# Minibinder substitutions against a Beephvirinae minor tail protein

The binder covers a surface of the Beephvirinae minor tail protein that is built mostly from β-strands, with hydrophobic side chains bordered by polar and charged ones. Binder helices 2 and 3 lie across this surface, while a short strand and the C-terminal loop form hydrogen bonds with the target's backbone.

Target sequence: MSGNDNISFTIRVVAATTTLTLNDYVLSVENPAANVTVNLPAVASVPPGRTYIIKRDATATQTVTLDGAGSETINGATTRAVGAAGTAGACVIISDGAEWHVIGSY

Starting binder, 84 residues: MSLNSPEEMIKQGLAGELMRRMMEMIDEMLRQYKQSKKGKKADEQDTVELSREQQQLLQEAEEIMRYILEMKKKGKNMEINISS

Predicted structure:
């Protein structure tokens, strides 16, 4: 899998629960009014090596949580927090063809 | 110093720096994107054109990401702090 086959990347800004699509790359959760879940596509529906970058802004109380499809895992757990409530944060995730891994975060 | 391979970059302590530079690029692009979309509804996807330099940075960062993935699969507990 080579990222340079995508000479452009995409940005999508959301404020509520959403599902990542095959056309997403950077997803930024901003100004949510409630806790947000970012649903990941099934690992089988993406090429191995598929990468997503999920970011959140600082909010006082709302959380942003990645949720694997079905029983699929992210670093071995079915969910993964993006940052912490009240702080900006990010997760860089990549599929190995069987599950998701977080390779960079803050 | 040659940055020809992810293995060499990790040995030289450069992987974290490269990933943070990628995040700085993304933060700046998000800032510009949001300024251009003032007063518009969110939740729409846009393709962002990258300069040649930005494409190269993204490519190099993605090579590092794949190498980190392979190390994690071998049991290494690697997760890079990418705060800029």
């Amino acid at each position: 899998m080579s990222g340079n086959d995508n000479i452009s990347f995409t940005i999508r800004v959301v404020a509520a629960t959403t599902t990542l699509t095959l056309n997403d790359y950077v997803l930024s959760v901003e100004n949510p009014a409630a806790n947000v879940t970012v649903n990941l596509p099934a690992v089988a529906s993406v090429p191995p090596g598929r990468t997503y970058i999920i970011k959140r802004d600082a909010t006082a109380t709302q959380t942003v949580t990645l949720d694997g499809a079905g029983s699929e895992t992210i670093n071995g757990a079915t969910t993964r927090a993006v940052g912490a409530a009240g702080t900006a944060g990010a997760c860089v995730i990549i599929s190995d063809g069987a599950e998701w891994h977080v390779i960079g975060s803050y | 110093m040659s940055l020809n391979s992810p293995e060499e970059m990790i040995k030289q302590g450069l992987a974290g720096e490269l990933m943070r530079r990628m995040m700085e690029m993304i933060d700046e692009m998000l800032r510009q994107y949001k300024q251009s979309k003032k007063g518009k509804k969110a939740d729409e996807q846009d393709t962002v054109e990258l300069s040649r330099e930005q494409q190269q940075l993204l490519q190099e960062a993605e090579e590092i990401m794949r190498y980190i993935l392979e190390m994690k699969k071998k049991g290494k507990n690697m997760e890079i702090n990418i705060s800029s």

None of these binders has been made or assayed, so all structures and binding effects are predictions. Each design is built on, and compared with, the baseline: the best binder up to that point.

## Design 1: L69E

L69E is predicted to be deleterious and is dropped. In helix 3, binder L69 rests against target I94, D96 and H101. Glutamate loses the histidine contact and puts a negative charge beside target D96 and the hydrophobic I94, probably a poor setting for a carboxylate.

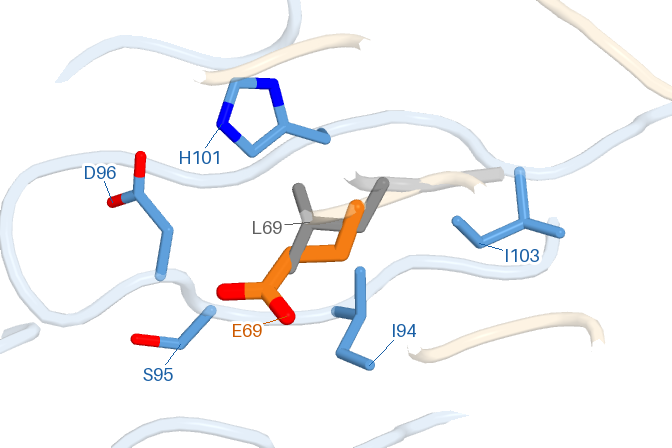
Binder L69E, with the old side chain in gray, the new one in orange, and target residues including I94, D96 and H101 in blue. Throughout, dashed lines are the polar contacts of just the one model drawn; the description keeps to bonds found in a majority of the models.

## Design 2: M22S

M22S gives a far poorer predicted binder, so the baseline stands. Binder M22 in helix 2 reaches target I53, whereas the short, polar serine makes no lasting contact. Binder E79 and I80 also lose hydrogen bonds to the target, suggesting that the damage spreads beyond the missing hydrophobic packing.

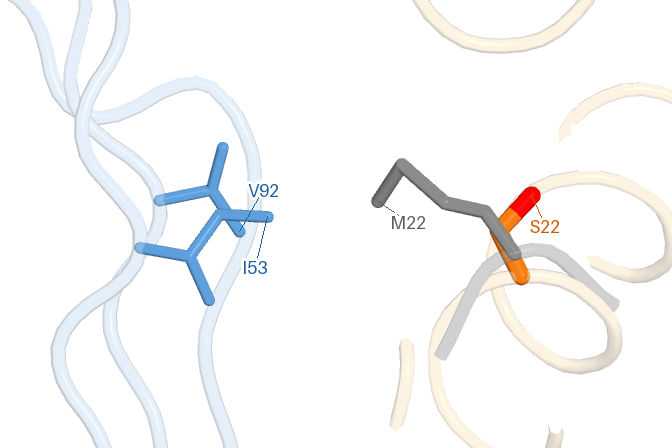
Binder M22S with target I53 and V92.

## Design 3: V48L and L69I

Together, V48L and L69I are expected to hurt, and neither is kept. In the binder's strand, L48 retains the backbone bond to target F9 and adds packing against it. Binder I69 adds target I103 to its neighbors. Elsewhere, binder M65 loses target V92, and binder E79 loses target N75 and V102. These losses may outweigh the gains, but cannot be assigned to either substitution.

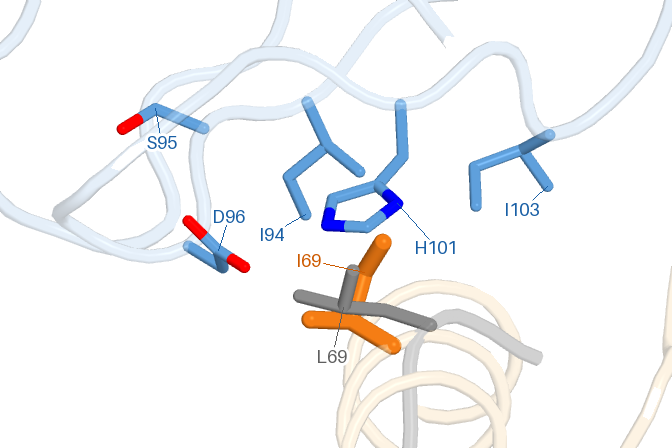
Binder L69I with target I94, D96, H101 and I103.

## Design 4: I26H and D43N

With I26H and D43N, the design is a poorer predicted binder and is set aside. In helix 2, H26 still touches target V26, adds target I53 and hydrogen-bonds to target Y25, but binder M22, M23 and L30 each lose packing. In the loop, N43 trades the salt bridge with target R12 for a hydrogen bond and leaves target V14. Disturbed helix packing or the lost charge pairing could be responsible.

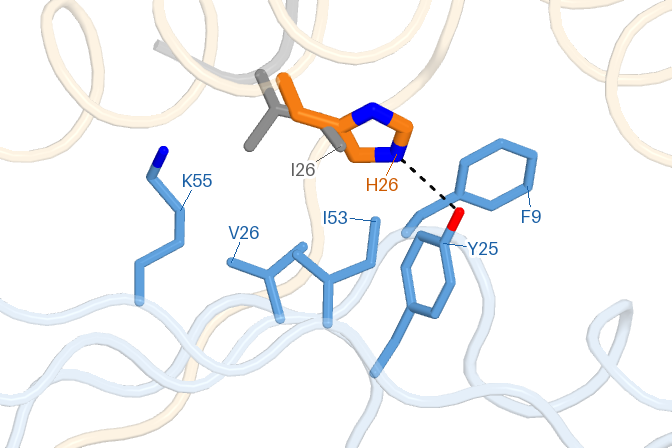
Binder I26H with target F9, Y25, V26 and I53.

## Design 5: L30V and I80V

The pair L30V and I80V is predicted to be deleterious, leaving the baseline unchanged. Binder L30 in helix 2 touches target I11, S28 and K55; the shorter valine no longer reaches the serine. In the C-terminal loop, V80 preserves the backbone bonds to target I103 and S105. Reduced reach at position 30 is a plausible cause, though it is not isolated.

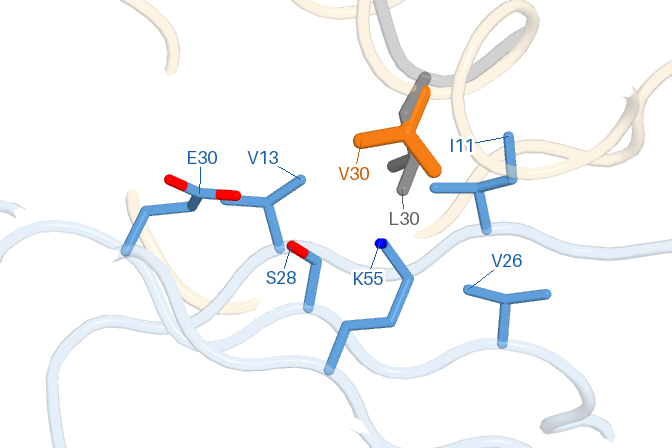
Binder L30V with target I11, S28 and K55.

## Design 6: D27W and I80S

D27W with I80S is expected to hurt badly, and both are discarded. Binder D27 in helix 2 forms a salt bridge with target K55; tryptophan lies against target K55 and Y106 but offers no countercharge. Binder S80 loses the backbone bonds, and neighboring E79 loses its links to target N75 and R80. Weakening helix and loop together may explain the large effect.

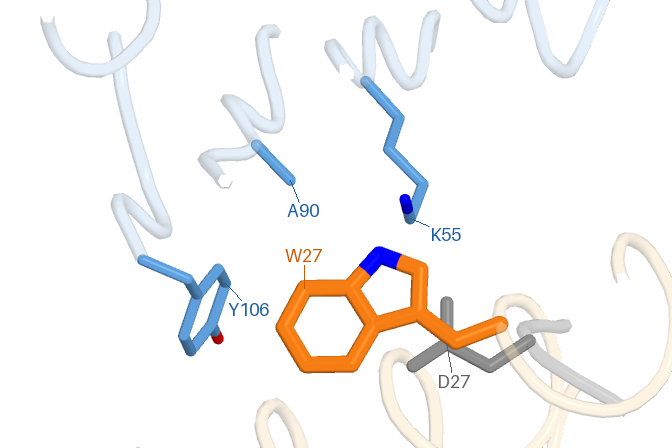
Binder D27W with target K55, A90 and Y106.

## Design 7: Q45P and M65I

Combining Q45P and M65I is predicted to be neutral, so the baseline stays. Proline keeps the loop's packing but lacks glutamine's hydrogen bonds to target N23 and D24, and binder D43 loses its backbone bond to target V13. In helix 3, I65 touches target I94 as well as V92 and I103. The changes may offset each other, or each may matter little.

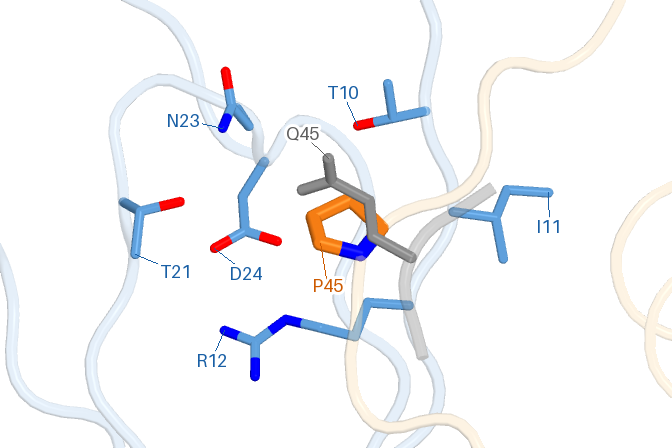
Binder Q45P with target T10, R12, N23 and D24.

## Design 8: I82L

I82L yields a better predicted binder and enters the baseline. Like isoleucine, this C-terminal leucine lies along target G104, S105 and Y106, with a backbone bond to the serine. Farther away, binder L58 gains contact with target F9. Leucine's different branching may fit more comfortably, but the local contacts do not explain the improvement.

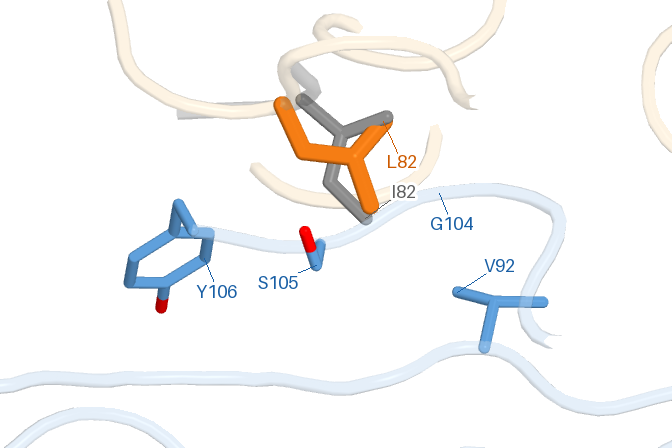
Binder I82L with target G104, S105 and Y106.

## Design 9: E79K and I80V

Adding E79K and I80V is expected to hurt, and neither carries forward. Binder E79 makes a salt bridge with target R80, hydrogen-bonds to target S105 and touches target V102 and G104. Lysine holds none of these, and binder V80 and L82 lose their backbone bonds. Since V80 keeps its bonds in design 5, charge reversal near target R80 is the likelier reason the loop loosens.

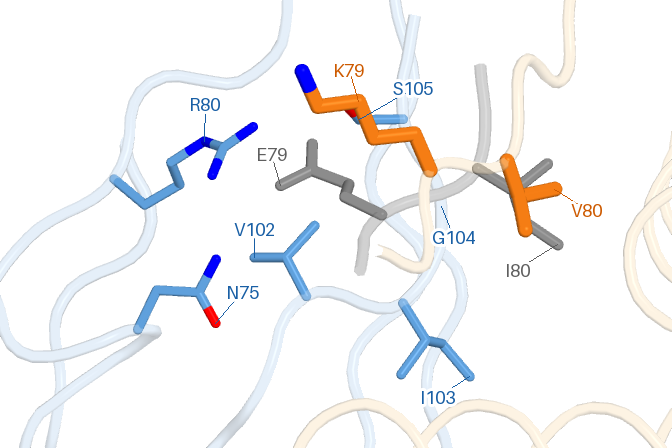
Binder E79K and I80V with target N75, R80, I103 and S105.

## Design 10: A42L and S83Q

A42L and S83Q are jointly predicted to be beneficial, and both join I82L in the baseline. In the loop after helix 2, A42 only grazes target V13, while leucine settles against target V13 and V14. Binder Q83 touches target Y106, as serine does, and binder L50 gains a backbone bond to target I7. Added hydrophobic burial is a reasonable explanation, although neither substitution is seen alone.

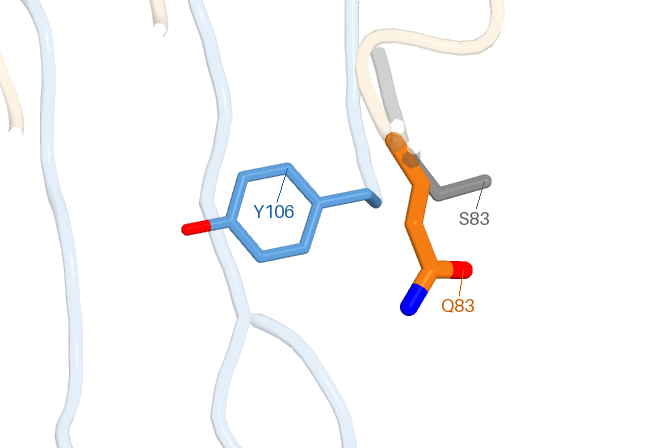
Binder S83Q with target Y106.

## Design 11: D46V and M65I

D46V plus M65I leaves predicted binding about the same and is not adopted. Binder strand position 46 bonds to target I11 through its backbone, which valine can also do. Binder I65 again adds target I94, with no evident net benefit.

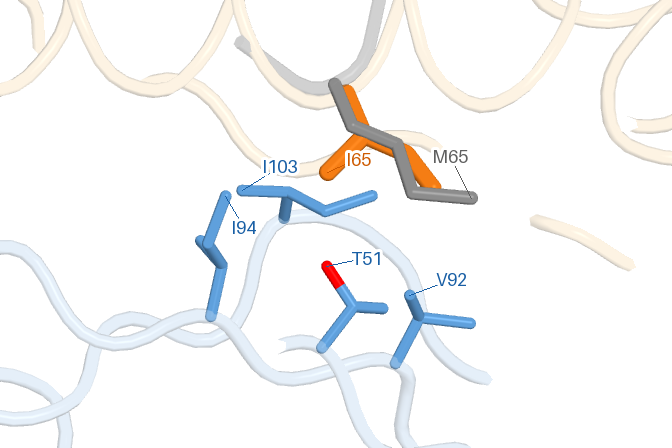
Binder M65I with target V92, I94 and I103.

## Design 12: M23F

M23F makes a poorer predicted binder, so methionine stays. In helix 2, M23 contacts target I53 and K55; phenylalanine instead meets target A90, V92 and G104 through Y106. Binder E79 and L82 lose packing on that same stretch, suggesting that the ring competes with the binder's own C-terminal loop.

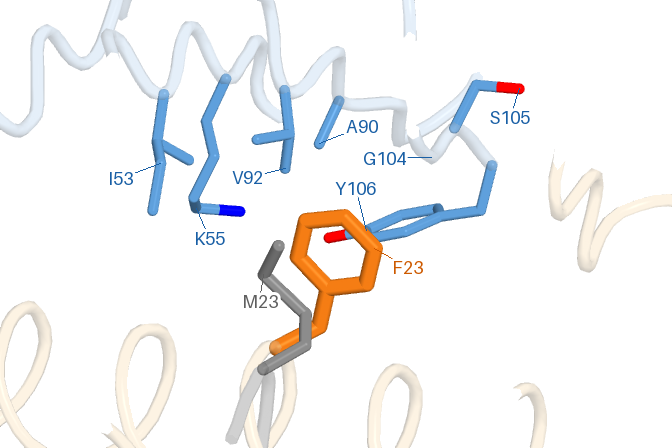
Binder M23F with target I53, K55, V92, G104 and Y106.

## Design 13: V48Y and E79D

The V48Y and E79D combination is predicted to be deleterious and is dropped. Binder Y48 keeps the strand's backbone bond and adds packing against target F9. Binder D79 remains negative but loses all of glutamate's steady contacts, including those with target N75, R80 and S105. Aspartate is probably too short, though the bulky tyrosine may contribute.

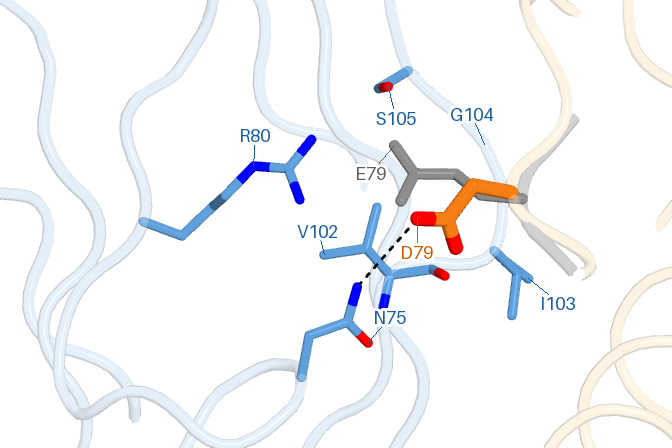
Binder E79D with target N75, R80 and S105.

## Design 14: I26V and D46V

I26V with D46V is expected to make little difference, and the baseline holds. Binder V26 touches target F9 and V26 just as isoleucine does, while binder V46 keeps the backbone bond to target I11. A slightly smaller hydrophobic residue appears adequate at binder position 26.

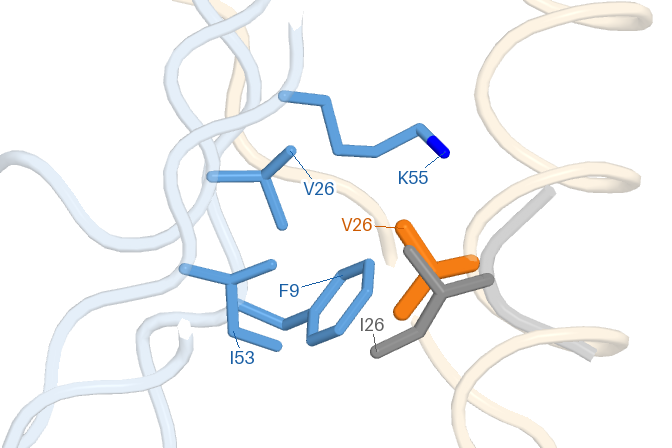
Binder I26V with target F9, V26, I53 and K55.

## Design 15: D46V

On its own, D46V is predicted to be neutral and is not retained. The backbone bond to target I11 persists, as in designs 11 and 14, which suggests that this position contributes mainly through strand pairing.

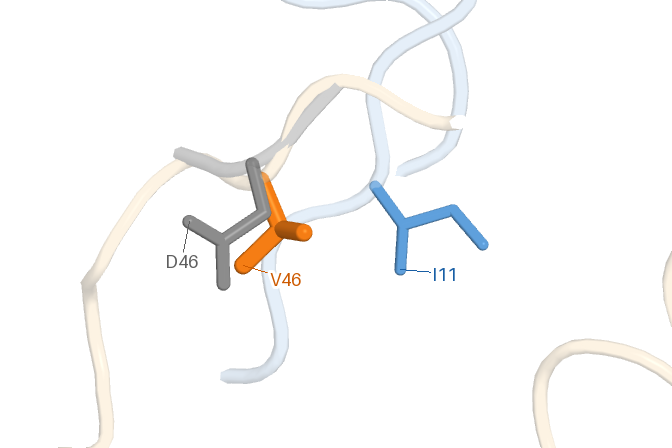
Binder D46V with target I11.

## Design 16: Q45R

Q45R is expected neither to help nor to hurt, so glutamine remains. Arginine keeps the hydrogen bond to target T21 and forms a salt bridge with target D24, but also approaches the positive target R12. Attraction and repulsion may roughly cancel.

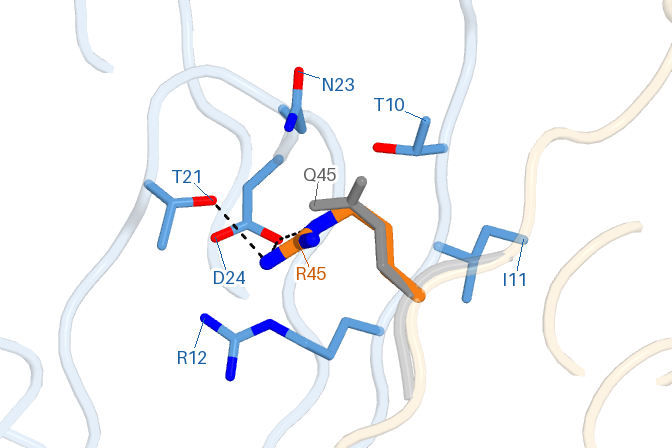
Binder Q45R with target R12, T21 and D24.

## Design 17: E49S

Predicted binding is essentially unchanged by E49S, which is not kept. In the binder's strand, E49 only brushes target I7 and S8, and serine makes no persistent contact. There is apparently little to lose here.

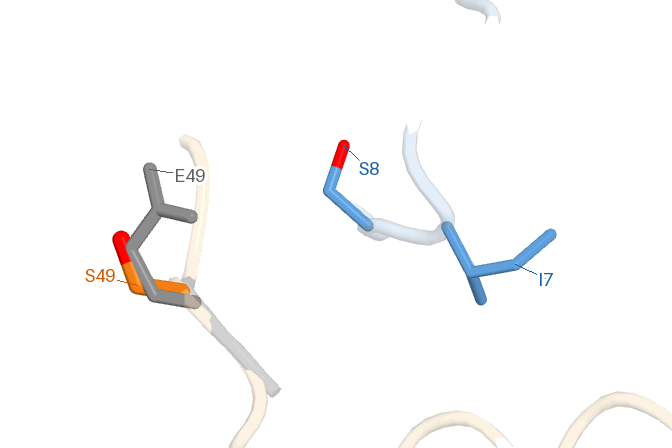
Binder E49S with target I7 and S8.

## The final binder

The best overall is design 10, carrying A42L, I82L and S83Q. It is a better predicted binder than the start, and its interface is modelled with confidence.

Final sequence: MSLNSPEEMIKQGLAGELMRRMMEMIDEMLRQYKQSKKGKKLDEQDTVELSREQQQLLQEAEEIMRYILEMKKKGKNMEINLQS

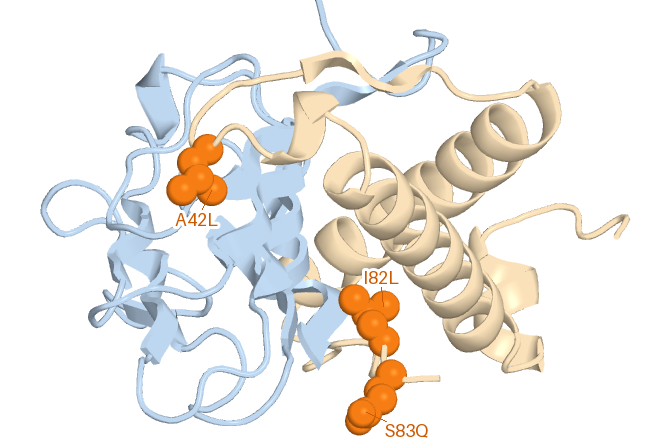
The whole final complex, with the target in pale blue, the binder in pale orange, and the A42L, I82L and S83Q side chains as orange spheres.

## What this target wants from a binder

The predictions favor aliphatic side chains on the helices. Binder M23, I26 and L30 cover the region around target F9, I11, V26 and I53, while binder M65 and L69 cover target V92, I94 and H101. Valine at binder position 26 and isoleucine at 65 appear tolerated. Serine at 22, phenylalanine at 23 and glutamate at 69 are each expected to hurt.

Around this core, binder D27, D43 and E79 pair with target K55, R12 and R80, respectively. Every design that replaces one is a poorer predicted binder, although each also carries another substitution. Binder position 79 seems to need both the charge and the length of glutamate.

At the edges, the predictions favor preserving backbone pairing through binder positions 46, 48, 80 and 82, with leucine at 82 and the combination of L42 and Q83. Binder positions 45, 46 and 49 tolerate the replacements tried. Substitutions that detach or crowd the C-terminal loop are best avoided, even when they add contacts of their own.